# Recognition of regulatory protein zeste by a designed nanobody

The target was regulatory protein zeste from Aphidinae, or possibly one domain of it.

Target sequence: MTDTKRPRGKNFLESEKEMLIDLIVPHKSIIENIKTDNATNKSKDSIWEQITIDYNTHQQSGIRSISQLKNVYDNLKRVTRKEKSDQKVSYILNTLINFSH

Starting nanobody, numbered sequentially: QVQLQESGGGLVQPGGSLRLSCTASESISSLNTMGWYRQISGKERELVARISISEGYTDYSDSVKGRFTITRDNTKNTVYLQMNSLKRGDTAVYYCNAFRPRRGRMADIWGQGTQVTVSS

In silico complex, binder last:
């Protein structure tokens, strides 16, 4: 019976991740602001509310909360940084492999 | 601006089939989703079927599941709606939709609509 409460946790579609990033881009300076003052926090909250409304108008894989969208955004940033690092390692490995031939 | 051209509507008997086509004026690879909505006379426009362009993920309204199939052909910039086992309640104007979020703008693009009439 506990499993019936999980369907909202479907994996995000790549199209939904793309939509989320496009919604965030014009607000990047505020969303990525490290200040914790009251005015900055209110601006972030308002922006995330609007992003979430817009996202949910076009979602396919399920309605999402603000916290779920924030988590996906944080994961996307983390994965992108890892891919850049792995690309450097990949260049080095490819060079060594080609050089040994 | 992307323009959408629908075709394939018409008159059909109950139990019959139609295939709608929607062709975009530009490559659909830049679009997020394409799909079909319908407006039954006197009612609000409602989702029928939608496909994500990058993944091919589909969703359908409950009223058409198992009867309608949406597909895409990226090389022709076209989305198709195969409508089988048509019912009188499927009579509506069918609109092609494309969705392209861009810099925080939620841009839905609509075709002119094509009439589907299910009548004996």
């Amino acid at each position: 019976m506990t499993d019936t409460k999980r369907p909202r946790g479907k994996n995000f579609l790549e199209s939904e991740k793309e939509m989320l990033i496009d919604l965030i881009v014009p607000h990047k300076s505020i969303i990525e602001n490290i200040k914790t003052d009251n005015a900055t926090n209110k601006s972030k909250d308002s922006i995330w509310e609007q992003i979430t409304i817009d996202y949910n108008t076009h979602q396919q894989s399920g309605i999402r909360s603000i916290s779920q969208l924030k988590n996906v955004y944080d994961n996307l940033k983390r994965v992108t940084r890892k891919e850049k690092s792995d690309q450097k390692v990949s260049y080095i490995l490819n060079t060594l492999i080609n050089f040994s031939h | 601006q992307v323009q959408l051209q629908e075709s394939g509507g018409g008159l059909v008997q109950p139990g019959g089939s139609l295939r709608l086509s929607c062709t975009a004026s530009e490559s659909i690879s830049s679009l997020n989703t394409m799909g079909w909505y319908r407006q039954i006379s006197g009612k609000e426009r409602e989702l029928v079927a939608r496909i994500s362009i990058s993944e091919g993920y589909t969703d359908y309204s409950d009223s058409v599941k198992g009867r309608f199939t949406i597909t895409r052909d990226n090389t022709k910039n076209t989305v198709y709606l195969q409508m089988n086992s048509l019912k009188r309640g499927d009579t509506a104007v069918y609109y092609c939709n494309a969705f392209r979020p861009r810099r925080g703008r939620m841009a839905d693009i609509w075709g002119q609509g094509t009439q589907v009439t299910v009548s004996s």

All structures and binding effects described here were predicted by computation rather than measured.

## Trial 1: E55W and T58L

Both mutations lay in the nanobody's CDR2. E55 rested against target L13 and E14 and hydrogen-bonded to the backbone of E14 and S15, while T58 had no consistent partner.

The variant was predicted to bind far worse and could not be placed reliably on the target, so the starting design remained the parent sequence. Tryptophan removed a negative charge close to target E14, but its bulky ring probably could not replace glutamate as a hydrogen-bond acceptor.

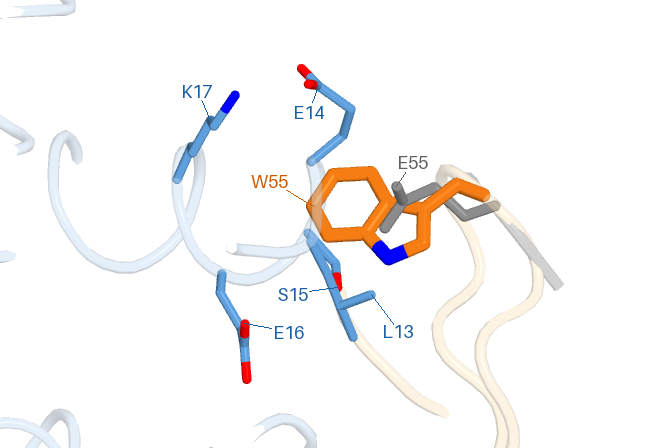
E55W is overlaid on the parent pose near target L13 to K17, with the old side chain gray, the new one orange and target residues blue. These views use one predicted model apiece and draw its polar contacts as dashes; some don't hold up in repeat predictions, and the text doesn't count them.

## Trial 2: S52D and E55R

In CDR2, S52 grazed target S15 and Q60, and E55 bonded to the backbone of target E14 and S15.

The modelled interface deteriorated sharply, leaving no dependable binding mode, and the pair was dropped. Arginine might have attracted target E14, but hydrogen bonding to the backbone may have mattered more than charge pairing. The new aspartate could also have been responsible.

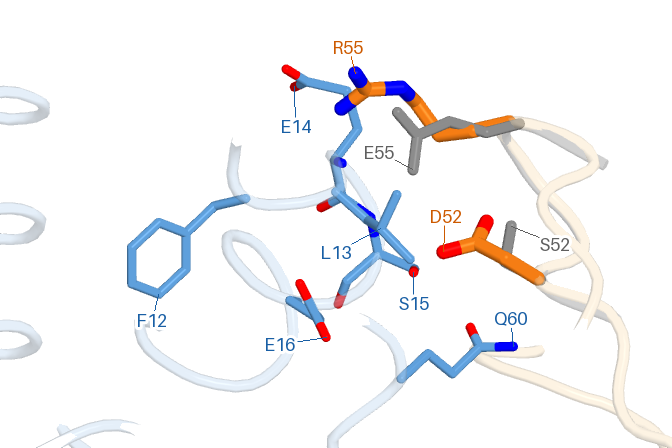
E55R and S52D are overlaid on the parent pose beside target F12 to E16 and Q60.

## Trial 3: N32V and R50N

N32 in CDR1 lay against target S15 and bonded to its backbone. R50 in CDR2 bonded to the backbone of target Q59 and leaned on Q60.

This combination was computed to be strongly unfavorable and was discarded. No trustworthy complex emerged. Valine has no side-chain hydrogen-bonding group, and asparagine was probably too short to reach where arginine had.

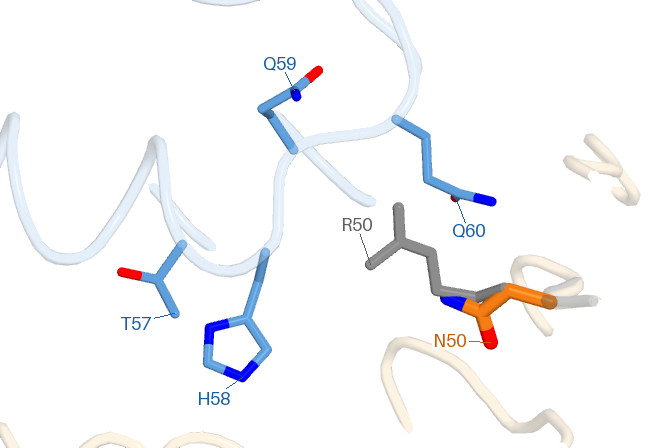
R50N is superimposed on the parent pose near target T57 to Q60.

## Trial 4: S54G and E55S

S54 of CDR2 brushed target E14, S15 and E18, next to the backbone hydrogen bonds made by the nanobody's E55.

Predicted binding was much worse, with no settled orientation, and the parent sequence was kept. Serine at position 55 may have lacked glutamate's reach and charge, while glycine may have loosened the loop.

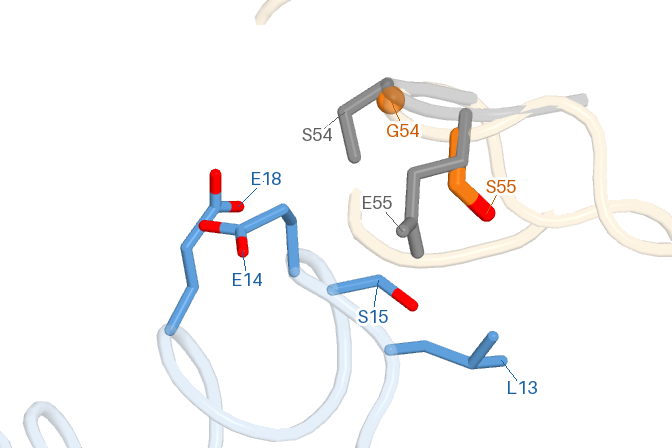
E55S and S54G are overlaid on the parent pose with target L13, E14, S15 and E18.

## Trial 5: Y57G and P101L

Y57 in CDR2 contacted target L13 and Q60, bonding to the latter through its own backbone. P101 in CDR3 sat against target M19 and D22.

The modelled interface deteriorated greatly, and neither mutation was retained. The variant's placement was uncertain. Removal of the aromatic ring was a plausible cause, although its effect could not be separated from that of replacing proline.

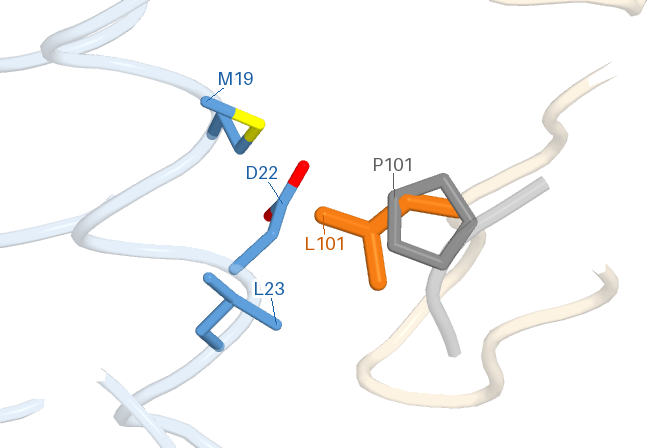
P101L is shown with target M19, D22 and L23.

## Trial 6: P101I and M106F

These CDR3 positions faced the target's helices, with P101 against M19 and D22, and M106 against L23, D54 and H58.

The variant was predicted to bind better and became the parent sequence. I101 kept proline's partners and added target L23, suggesting that the branched side chain covered this hydrophobic patch more fully. F106 touched target L23 and D54 but not H58. Hydrogen bonds appeared from nanobody D59 to target Q60 and from the nanobody's R103 backbone to target D22. Meanwhile, nanobody N32 left target S15, and D108 lost its bond to target H58. Neither mutation could be credited alone.

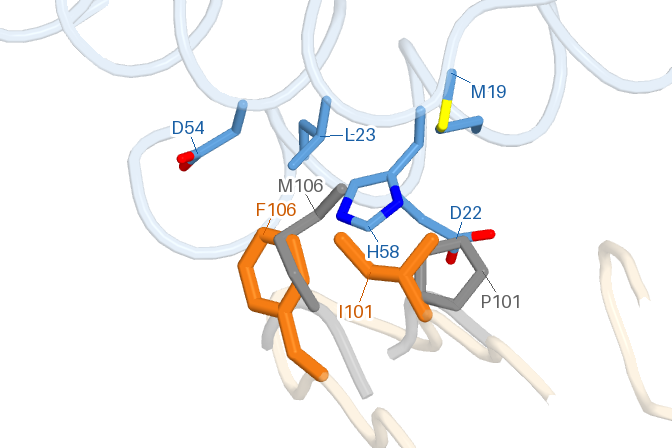
M106F and P101I are shown against target M19, D22, L23, D54 and H58.

## Trial 7: G104D and D108Y

Within CDR3, G104 shared a backbone-to-backbone hydrogen bond with target D22, whereas D108 now only skimmed target H58.

The pair was computed to be highly unfavorable and was set aside, having yielded no reliable complex. Aspartate at position 104 may have been repelled by target D22, or may have resisted a backbone conformation that glycine adopts easily.

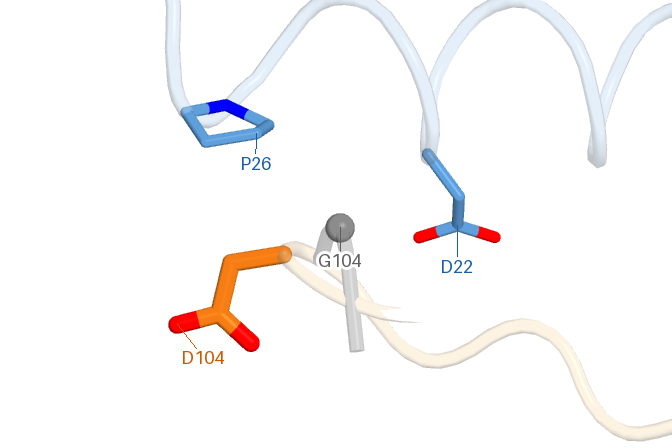
G104D is superimposed on the parent pose beside target D22 and P26.

## Trial 8: R50K and F99K

Nanobody R50 bonded to the backbone of target Q59, and F99 in CDR3 rested on target M19 and H58.

The double lysine variant was predicted to bind far worse and was not carried forward. Its position on the target was unresolved. Lysine preserved arginine's charge but not its branched array of hydrogen-bond donors, and at position 99 it probably put charge where a ring fitted better.

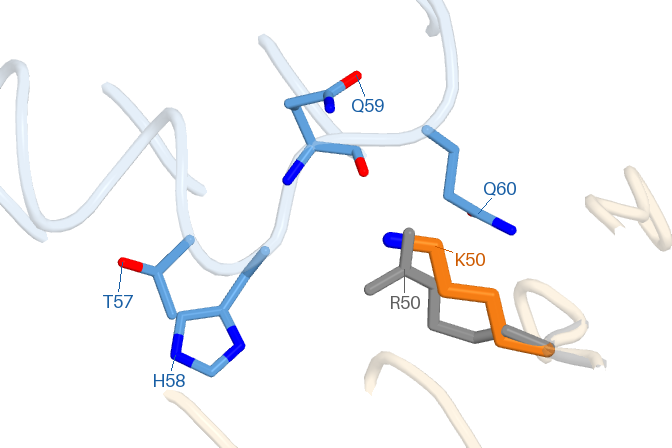
R50K is overlaid on the parent pose with target T57 to Q60.

## Trial 9: R50Y and D59W

Both CDR2 residues engaged the same target loop, R50 at the Q59 backbone and D59 through packing and hydrogen bonding with Q60.

The modelled interface deteriorated severely, with no credible arrangement remaining, so the parent sequence stood. The large aromatic groups may have crowded a site suited to polar contacts.

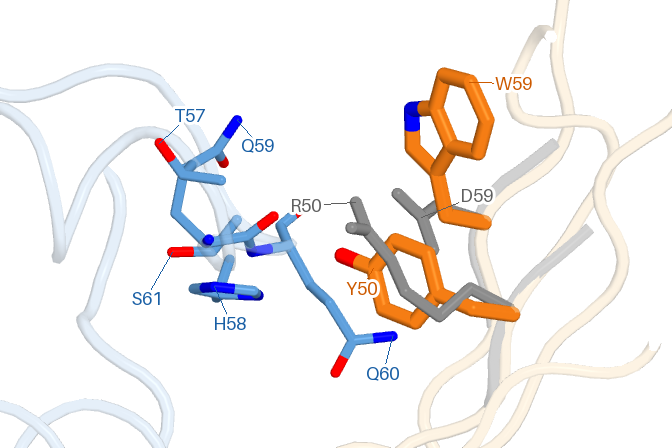
R50Y and D59W are superimposed on the parent pose near target T57 to S61.

## Trial 10: F99Y and F106Q

In CDR3, F99 lay against target M19 and H58, and F106 against target L23 and D54.

These mutations were computed to be favorable, and both entered the parent sequence. Q106 still touched target L23 and now hydrogen-bonded to D54, while Y99 kept target H58 but gave up M19. Nanobody D108 regained its bond to H58, and the R50 backbone bonded to target Q60. Glutamine plausibly suited a boundary between nonpolar and acidic surface, offering methylene groups to one and an amide to the other, though tyrosine may have shared in the gain.

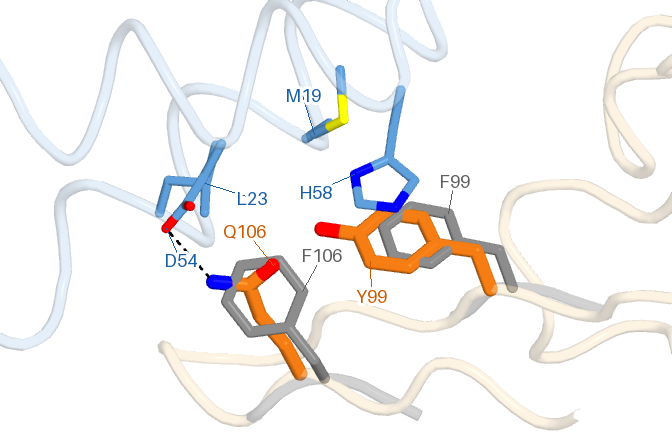
F106Q and F99Y are shown with target M19, L23, D54 and H58.

## Trial 11: S52G and D59N

S52 of CDR2 made only glancing contact with target S15 and Q60. Nanobody D59 lay against Q60 and hydrogen-bonded to it.

The modelled interface improved, and the variant became the parent sequence. N59 bonded to target Q59 and the Q60 backbone, while G52 grazed Q60. Nanobody T33 now met Q60, and R50 gained contact with target H58 and a bond to the T57 backbone. The backbones of nanobody R50 and Y57 lost their bonds to Q60. Asparagine can donate hydrogen bonds as well as accept them, which, together with room freed by glycine, may have let the target loop settle differently.

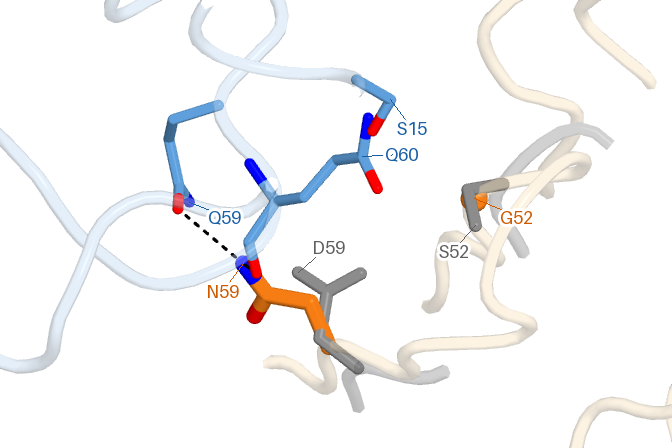
D59N and S52G are shown beside target S15, Q59 and Q60.

## Trial 12: N59D and Y99F

Both mutations restored starting residues. Nanobody N59 had bonded to target Q59 and the Q60 backbone, and Y99 had rested on target H58.

The reversion was predicted to bind much worse and was rejected. D59 kept the bond to Q59 but not that to the Q60 backbone, consistent with the loss of an amide donor. F99 still touched H58, yet nanobody D108 no longer bonded to that histidine. Small polar groups thus appeared to matter, although the cost could not be divided between them.

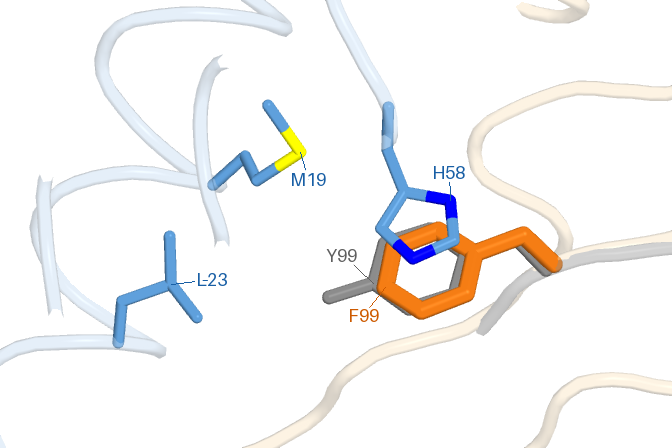
Y99F is shown with target M19, L23 and H58.

## Trial 13: R50K and Y99Q

Nanobody R50 now bonded to the backbone of target T57 and Q59, and both R50 and Y99 contacted target H58.

The change was computed to be very unfavorable, giving no dependable complex, and was not adopted. As in trial 8, positive charge at position 50 did not suffice when the ring at 99 was also removed. Either the guanidinium group or the ring, or both, probably supported this region.

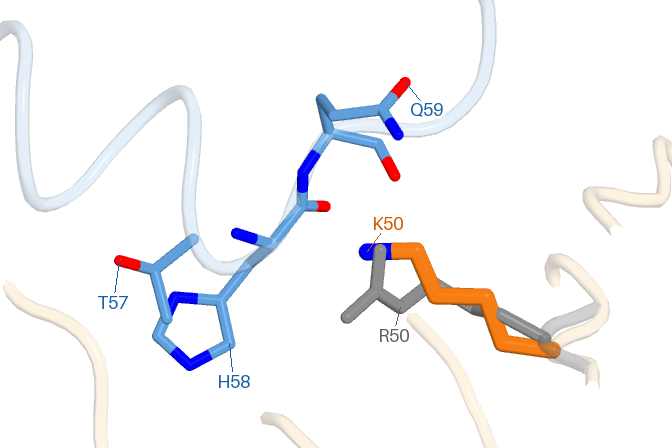
R50K is overlaid on the parent pose beside target T57, H58 and Q59.

## Trial 14: I101L and D108S

In CDR3, I101 covered target M19, D22 and L23, while D108 touched and hydrogen-bonded to target H58.

Predicted binding was worse, and the parent sequence was retained. Leucine kept all of isoleucine's partners, but S108 made no lasting contact and nanobody R103 left target L96. The missing histidine interaction was the likelier explanation, though leucine's different branching could have contributed.

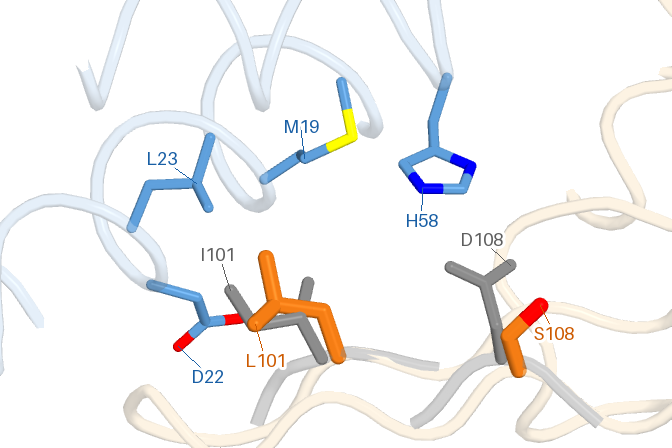
I101L and D108S are shown against target M19, D22, L23 and H58.

## Trial 15: S54T and G104R

S54 in CDR2 lightly touched target S15, and G104 in CDR3 bonded through its backbone to that of target D22.

The modelled interface deteriorated markedly, and the pair was discarded. T54 behaved much like serine, but R104 lost the D22 bond and merely brushed target P26. Neighboring R103 lost both its backbone bond to D22 and its contact with target L96. Together with trial 7, this suggested that the loop needed glycine's small size or flexibility more than a charge of either sign.

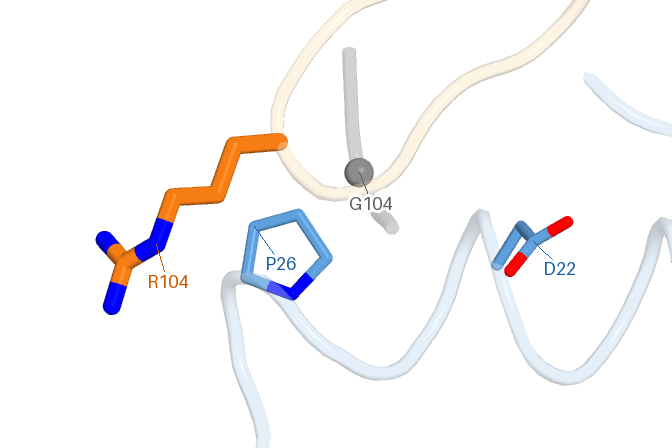
G104R is shown near target D22 and P26.

## Trial 16: Y57G and I101L

Nanobody Y57 hydrogen-bonded to target K10 and lay across L13, Q60 and S61. I101 contacted target M19, D22 and L23.

The variant was predicted to bind far worse and was not kept. L101 again preserved isoleucine's contacts, whereas G57 scarcely reached L13 and Q60. New packing of nanobody E55, N59 and Q106 against target E14, Q60 and D54, respectively, did not compensate. Loss of the tyrosine probably dominated, in keeping with trial 5.

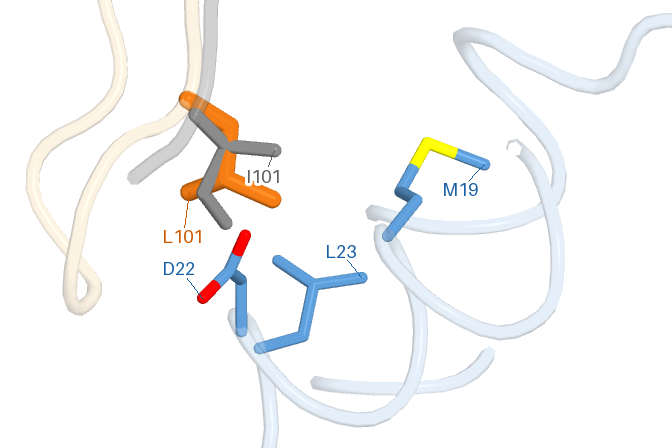
I101L is shown with target M19, D22 and L23.

## The final design and the target's preferences

The best design came from trial 11 and was predicted to bind far better than the starting nanobody. It carried S52G, D59N, F99Y, P101I and M106Q, and its interface was modelled with confidence.

Final sequence: QVQLQESGGGLVQPGGSLRLSCTASESISSLNTMGWYRQISGKERELVARIGISEGYTNYSDSVKGRFTITRDNTKNTVYLQMNSLKRGDTAVYYCNAYRIRRGRQADIWGQGTQVTVSS

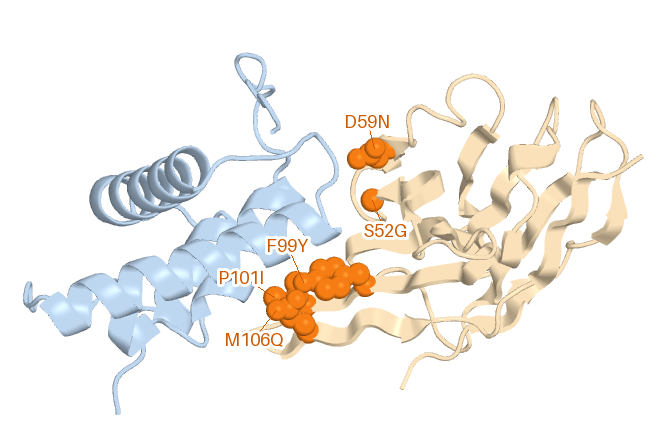
The final complex is shown with the target pale blue, the nanobody pale orange and side chains that differ from the start as orange spheres.

Because mutations came in pairs, preferences at single positions remained inferences. In CDR2, the predictions favored polar side chains able to reach the target's backbone: R50 for target T57 and Q59, E55 for E14 and S15, and N59 for Q60, accompanied by glycine at 52. They also favored tyrosine at 57, bridging target K10 and L13 to Q60 and S61.

In CDR3, the predictions favored a branched hydrophobic residue, I101, on target M19 and L23, and an amide, Q106, between target L23 and D54. Aromatic Y99 and acidic D108 engaged target H58, while G104 appeared to let the loop backbone meet target D22.

The changes to avoid, according to the predictions, were replacing R50 or E55, stripping the ring from 57 or 99, putting a charged side chain at 104, and shortening D108. Overall, they favored reach, shape and hydrogen-bond geometry over simple matching of charges.